# Minibinder design against a Mesorhizobium TOBE domain-containing protein

Target, a TOBE domain-containing protein from an unclassified Mesorhizobium (possibly a single domain of it): MIAFISAIRSGRIAQIGTGEDLYLRPANEFVAGFIGNSNFLAVEHLETENGAAVVRLADGSIVKGVKATHKLDRGQKARLTVRPEAFRLTPVPGNASLAVEIVDAAFFGDRRRVVARTASGQELDVRPDAAESPGALSSSRISFDPAAAFLFPD

Starting binder, 90 residues: SLMRKNFEKSLDKFEKRLKKFMKKNPDVAPEIIKYFDKLYNVVGKDEGAMAYYVWQLIKLGKTPEAKEEMKELILMFMDVLVQAQEVFNQ

This is the structural model for those sequences.
């Protein structure tokens, strides 16, 4: 007998009959997006500052203000996930940035679908707003808001 | 009701497929149960925790095919939870 299945079958989930239905549909959408389209960057945890993680990217760039669900030690290898839609094709004040080479780009509805290659050869799925300037396609850096990222232990 | 019958069928299908997956992957079956239970307890509450447990579950698939099958199981699980909320909020 699998306990969580029995609980679901009997309606014993904590969310039932409350305002938690607002969280289950967004949670389903979040998980579907995460499964289908997420970038995973290898990083090194450096420290915790003001309750948020500070990490080093493969290109040496420092990113502050990252949410971590687990306590990490200095020097610990970790994984940073960033949704494709969270990227901008240019540096943005307050955002983290990283060095890339844009290797492919196409329009995709109201977004661009961009493939960006890091110095280590990793290809990232980047889907900025389609209105972002075509000149940005020759950019040597992309950026993302650290608050849109999650940090996991490896 | 029809809604309840659809929920029961969806949950039965998920359970059957989960057990089949665990039978094919017996060395990680305890971890599969563990991480689905952990995901269950954080769903709708903590996006970071949800993402972590989803990632851990997918990693338990040893081949690309097993990873894809696990992704399908996770999506079925989430859909079952949405249906359960609709049934038990009536």
């Amino acid at each position: 007998m699998i306990a969580f299945i029995s609980a679901i079958r009997s309606g014993r989930i904590a969310q039932i009959g409350t305002g938690e239905d607002l969280y289950l549909r967004p949670a389903n959408e979040f998980v579907a997006g995460f499964i289908g389209n997420s970038n995973f960057l290898a990083v090194e945890h450096l420290e915790t500052e003001n309750g948020a993680a500070v990490v080093r990217l493969a290109d040496g760039s420092i990113v502050k203000g990252v949410k971590a669900t687990h306590k990490l030690d200095r020097g610990q290898k970790a994984r940073l996930t960033v949704r494709p839609e969270a990227f901008r094709l240019t540096p943005v004040p307050g955002n983290a940035s990283l060095a890339v080479e844009i290797v492919d780009a196409a329009f995709f509805g109201d977004r661009r679908r961009v493939v960006a290659r890091t110095a280590s050869g990793q290809e990232l799925d980047v889907r900025p707003d389609a209105a972002e300037s075509p000149g940005a396609l020759s950019s040597s850096r992309i950026s993302f808001d650290p608050a849109a990222a999650f940090l996991f232990p490896d | 009701s029809l809604m309840r019958k659809n929920f029961e069928k969806s949950l039965d299908k998920f359970e059957k497929r989960l057990k089949k997956f665990m039978k094919k992957n017996p060395d990680v079956a305890p971890e599969i149960i563990k991480y689905f239970d952990k995901l269950y307890n954080v769903v709708g509450k903590d996006e970071g925790a949800m993402a972590y447990y989803v990632w851990q579950l997918i990693k338990l698939g040893k081949t690309p095919e097993a990873k894809e099958e696990m992704k399908e199981l996770i999506l079925m699980f989430m859909d079952v939870l949405v249906q359960a909320q609709e049934v038990f909020n009536q």

The site ran from the target's N-terminal helical region (F4, I5, I8, R9), through a mostly nonpolar stretch between L24 and I35, to strand residues F40, R79 and F152. The binder's helices 1 and 2 faced the N-terminal region, helix 3 lay against F30, F34 and the strands, and helix 4 reached from I35 back to I8.

All structures here were modelled, and every effect on binding is a computed judgement of the interface rather than a measurement. Each candidate was made from the best design so far, called the parent, and compared with it. Mutations always refer to the binder.

Candidate 1. D12S/M22I performed about as well as the parent in silico. In helix 1, D12 had formed a salt bridge with target R9, which serine only grazed. M22 had brushed target I2, and isoleucine made no consistent contact. The salt bridge appeared dispensable, perhaps because binder E15 also paired with R9 in the parent. Neither mutation was kept.

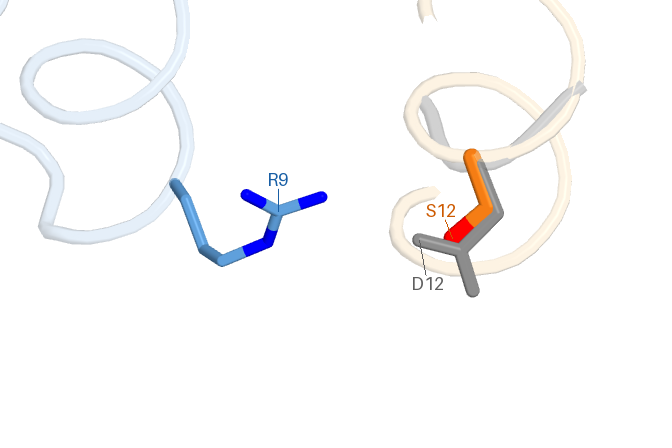
D12S beside target R9, with the old side chain in gray, the new one in orange and target residues in blue. Here and below, any dashes link polar atoms that lie close in one sampled model; the text counts only contacts that most of the models share.

Candidate 2. A49S made no appreciable difference in silico and was dropped. This helix 3 position touched target T69 only lightly with either small side chain, so the added hydroxyl found no evident partner. Elsewhere, binder Y40 gained a hydrogen bond to the backbone of target R12.

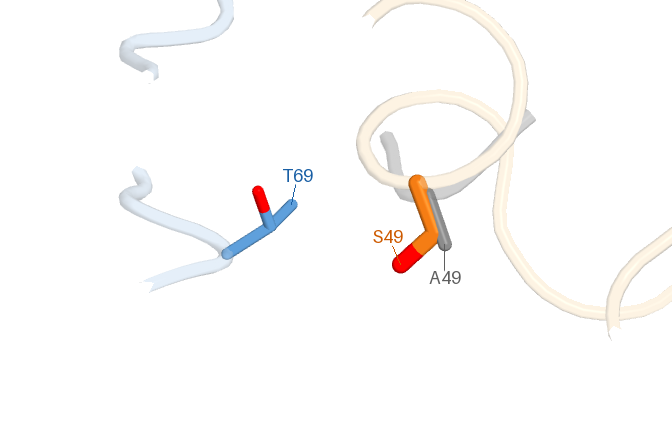
A49S beside target T69.

Candidate 3. Y52S/W55M underperformed the parent in silico. Both mutations removed large aromatics from helix 3. Y52 had rested on target H70, F152 and P153, whereas serine lay against T69 and hydrogen-bonded to H70. W55 had covered target F34, F40, R79, F152 and P153, of which methionine retained only F34 and F152. Reduced packing probably outweighed the new hydrogen bond, though the cost could not be assigned to either mutation alone.

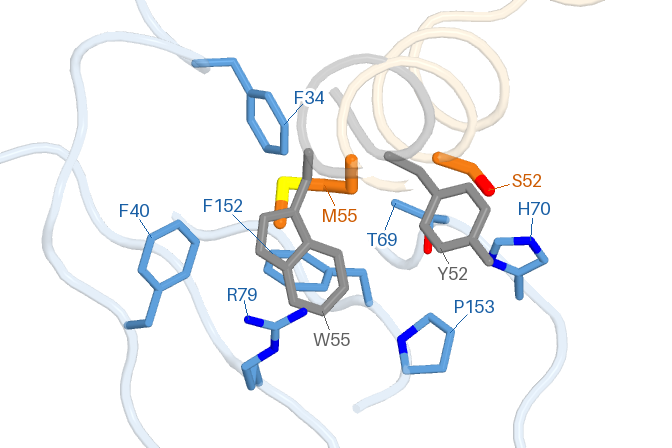
Y52S and W55M with target F34, F40, T69, H70, R79, F152 and P153.

Candidate 4. V43S/F88I was roughly level with the parent in silico. Loop residue 43 gave up its packing on target L24 and made a backbone hydrogen bond to target Q15. Near the end of helix 4, residue 88 moved from target S10 and G11 to I16 and G17, while binder Q85 gained a hydrogen bond to the backbone of target D21. The new contacts may have offset the lost ones, and the parent stayed.

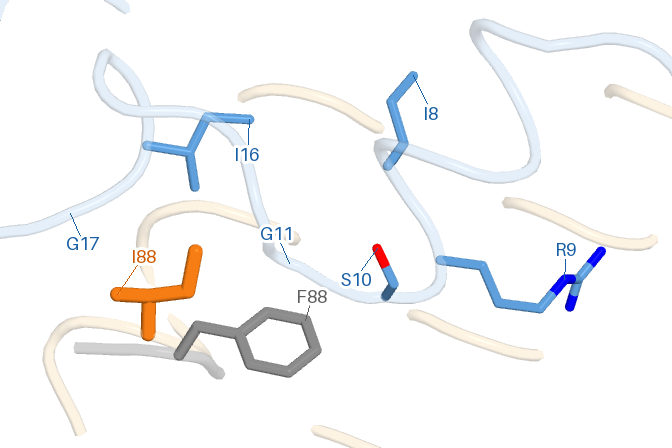
F88I with target S10, G11, I16, G17 and nearby residues.

Candidate 5. Y52V underperformed in silico. Valine packed against target T69 and F152 but lost the tyrosine's contacts with H70 and P153. With binder W55 intact, this isolated a cost at position 52. A short hydrophobic side chain seemingly could not replace a ring broad enough to span the patch.

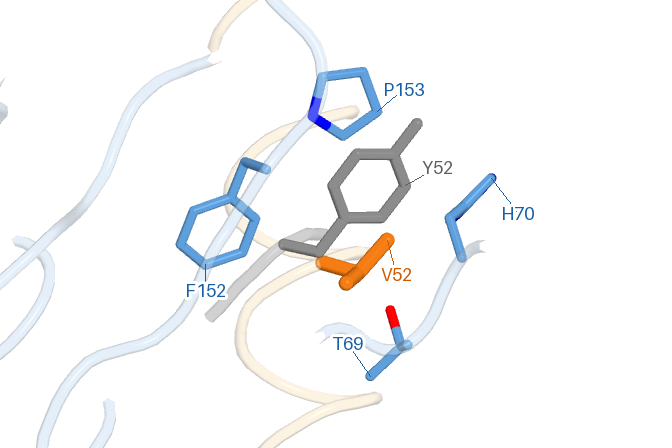
Y52V with target T69, H70, F152 and P153.

Candidate 6. With M50R, the design underperformed the parent by a wide margin in silico. The helix 3 methionine had nestled against target A27 and F30, but arginine only skimmed F30. Binder V43 also lost target L24, and binder I74 and L75 lost target I35. Gains elsewhere, including binder I58 on I35, did not compensate. A charged side chain was probably a poor fit for this nonpolar surface and unsettled the surrounding packing.

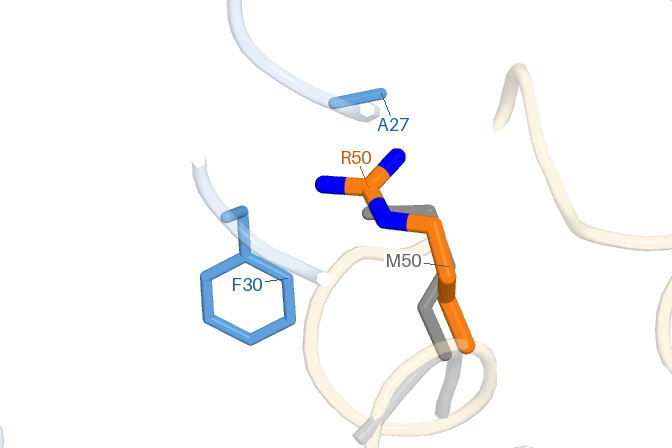
M50R with target A27 and F30.

Candidate 7. A49K outperformed the parent in silico and became the new parent. Lysine, like alanine, made only glancing contact with target T69, so the contacts did not explain the gain. Since serine had made no difference here, length or positive charge may have mattered.

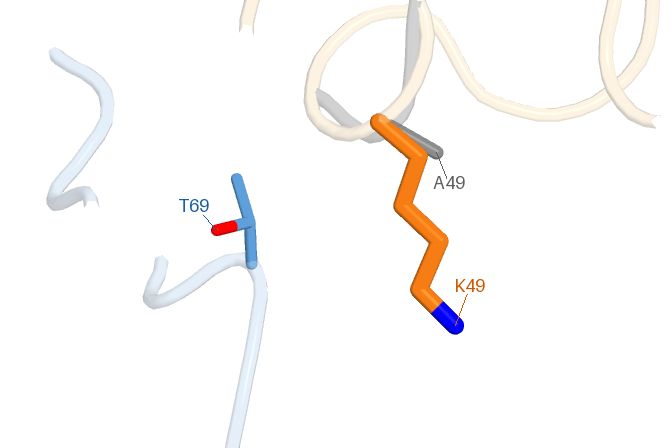
A49K beside target T69.

Candidate 8. Y40F came out about even with the parent in silico and was not retained. The helix 2 ring still packed on target F4, A7 and I8, exchanging I13 for Q15, while binder M50 lost contact with target F30. This suggested that the ring did the useful work at position 40 and the hydroxyl was optional.

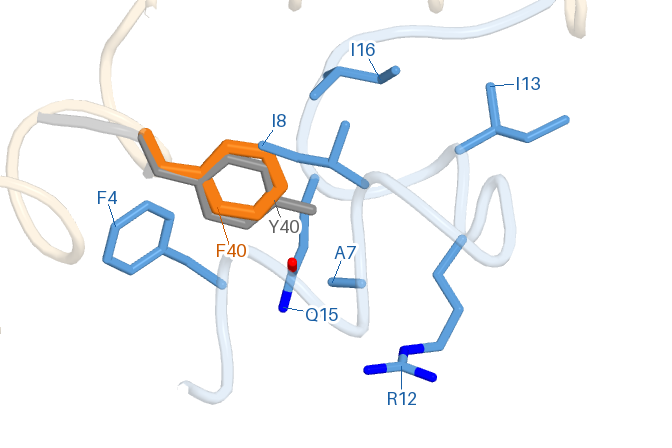
Y40F with target F4, A7, I8, I13, Q15 and nearby residues.

Candidate 9. A51E underperformed heavily in silico. The helix 3 alanine had sat among target F30, F34 and F152. Glutamate kept those neighbours, reached F150 and hydrogen-bonded to target T81. The likely problem was a carboxylate enclosed by phenylalanines, where that hydrogen bond would poorly repay the loss of water. The extra bulk may also have contributed.

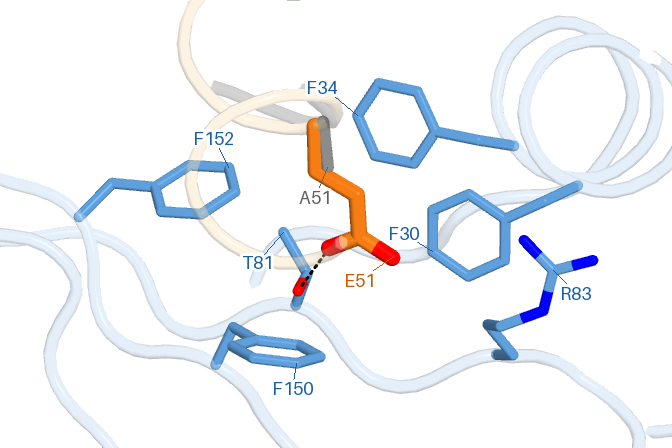
A51E with target F30, F34, T81, F150 and F152.

Candidate 10. Y40F/W55K greatly underperformed the parent in silico. Residue 40 kept its packing on target F4, A7, I8 and I13. Lysine at 55 held only target F34, losing the tryptophan's contacts with target F40, R79 and F152. Binder A51 and Y52 also came away from F152, and Y52 from target H70, while new contacts formed at target I16 and I35. Because Y40F alone had changed little, W55K was the probable cause. It replaced a broad ring with a narrow chain and put positive charge near R79.

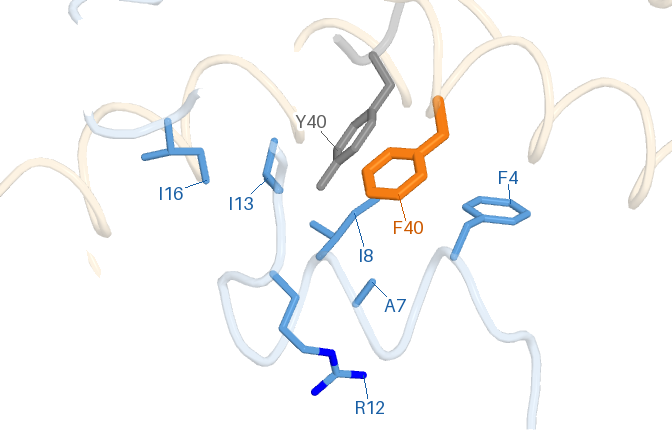
Y40F with target F4, A7, I8, I13 and nearby residues.

Candidate 11. F14W neither outperformed nor underperformed appreciably in silico, and was set aside. The larger helix 1 ring packed on the same target residues, F4 and I5. Binder L11 lost I5, while binder I33, D37 and F77 picked up target I2, F4 and I8, respectively. The region seemed to accommodate the bulk by rearranging.

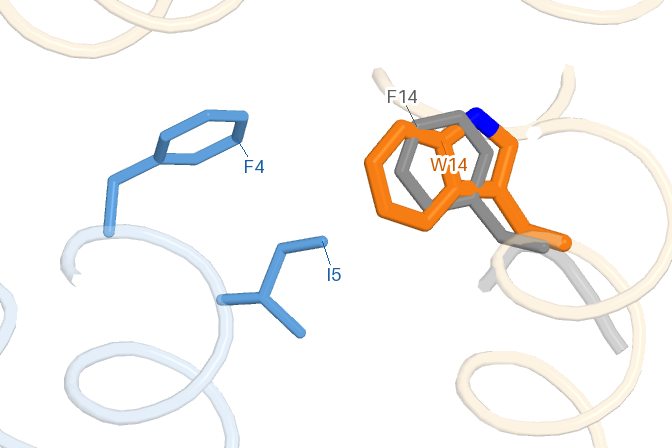
F14W with target F4 and I5.

Candidate 12. K19R/F36W roughly matched the parent in silico. Arginine in helix 1 packed on target I2, which lysine had only brushed, and tryptophan in helix 2 met target F4 as phenylalanine had. Both mutations preserved the side chain's general chemistry, which may explain the small effect. Neither was carried forward.

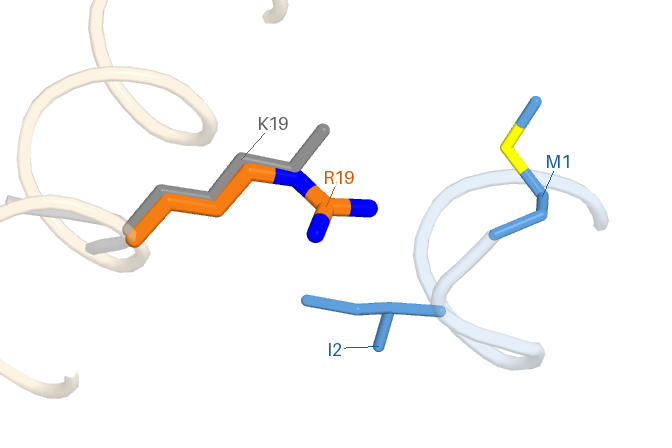
K19R with target M1 and I2.

Candidate 13. F14V/N89R left performance in silico essentially unchanged, and the parent stood. Valine lost target F4 and only grazed I5, but binder L18 gained contact with target I2 and F4, and binder F77 with target I8. Near the binder's C-terminus, arginine lightly touched target T18 and L22, where asparagine had lacked a consistent partner. Together with F14W, this suggested that position 14 tolerated hydrophobic residues of different sizes, perhaps because neighbours could fill in.

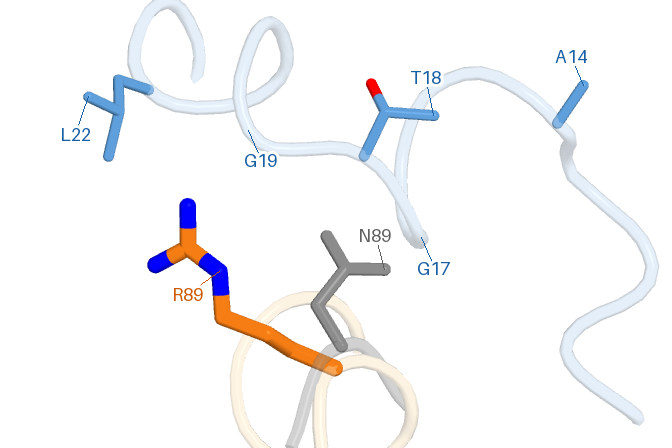
N89R with target T18, L22 and nearby residues.

Candidate 14. K38E/Q56R outperformed the parent in silico, and both mutations were carried forward. Position 38 in helix 2 had no lasting target contact before or after. In helix 3, arginine just reached target P153 and D154, where glutamine had made no consistent contact. Binder Y52 added packing on target T69, and binder Q85 hydrogen-bonded to the backbone of target D21. Attraction between the arginine and acidic D154 was plausible, but no salt bridge was seen and neither mutation was tested alone.

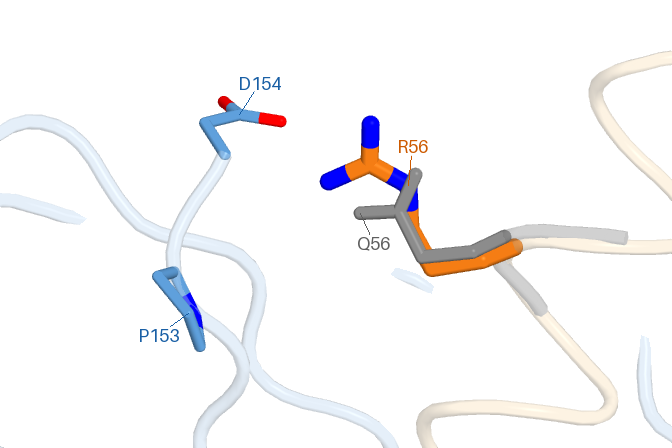
Q56R with target P153 and D154.

Candidate 15. F88W/N89K performed on a par with the parent in silico and was not adopted. Tryptophan kept the packing on target S10 and G11 and added a hydrogen bond to the backbone of target I8. Residue 89 went from brushing target E20 to forming a salt bridge with target D21, while binder Q85 lost its hydrogen bond to that residue's backbone. Such polar contacts at the interface edge compete with water, which may have limited their value.

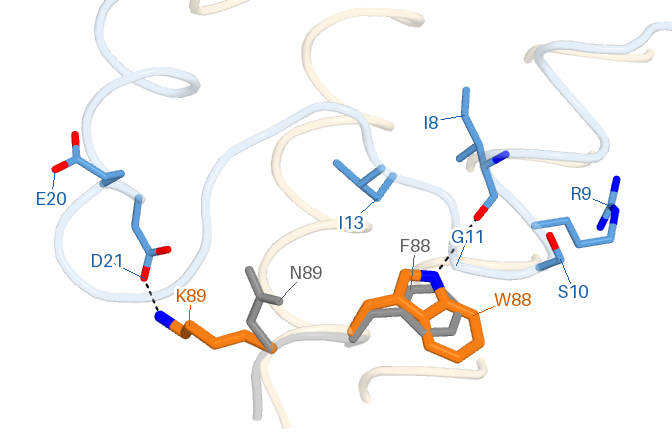
F88W and N89K with target I8, S10, G11, E20, D21 and nearby residues.

The best design overall was candidate 14, carrying K38E/A49K/Q56R. It far outperformed the starting binder in silico, and its interface was predicted with confidence. In its final model, binder K49 packed against target T69 and H70.

Final binder: SLMRKNFEKSLDKFEKRLKKFMKKNPDVAPEIIKYFDELYNVVGKDEGKMAYYVWRLIKLGKTPEAKEEMKELILMFMDVLVQAQEVFNQ

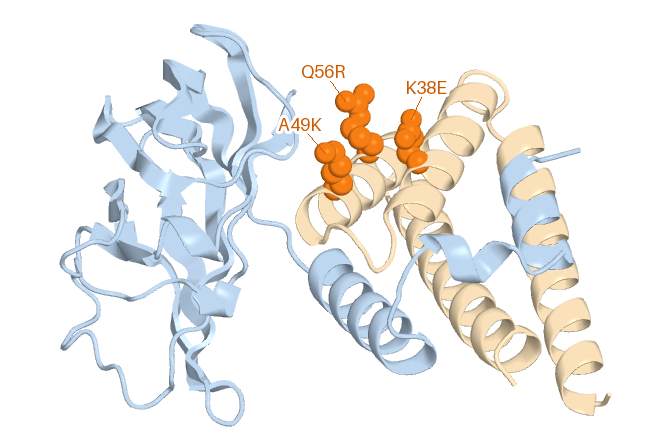
The whole final complex, with the target in pale blue, the binder in pale orange and the side chains that differ from the start as orange spheres.

Against this target, the predictions favored an uncharged, closely packed face on binder helix 3. That meant methionine at 50 against target A27 and F30, alanine at 51 among target F30, F34 and F152, and large aromatics at 52 and 55 spanning the target's H70, F152, F34 and F40. The changes to avoid were shrinking Y52 and introducing charge into this face. Designs with M50R, A51E or W55K showed the largest predicted losses.

Beside that face, the predictions favored lysine at binder position 49, near target T69 and H70, and arginine at 56 together with glutamate at 38, though the reasons remained uncertain. Hydrophobic packing on target F4, I5 and I8 was more forgiving, accepting either tested ring at binder position 40 and varied sizes at 14. Helix 4 residues I74, L75, M78 and V82 lined the target from L24 to I35 but were never varied. Designs that added or removed peripheral salt bridges, at binder positions 89 and 12, showed little change in predicted binding.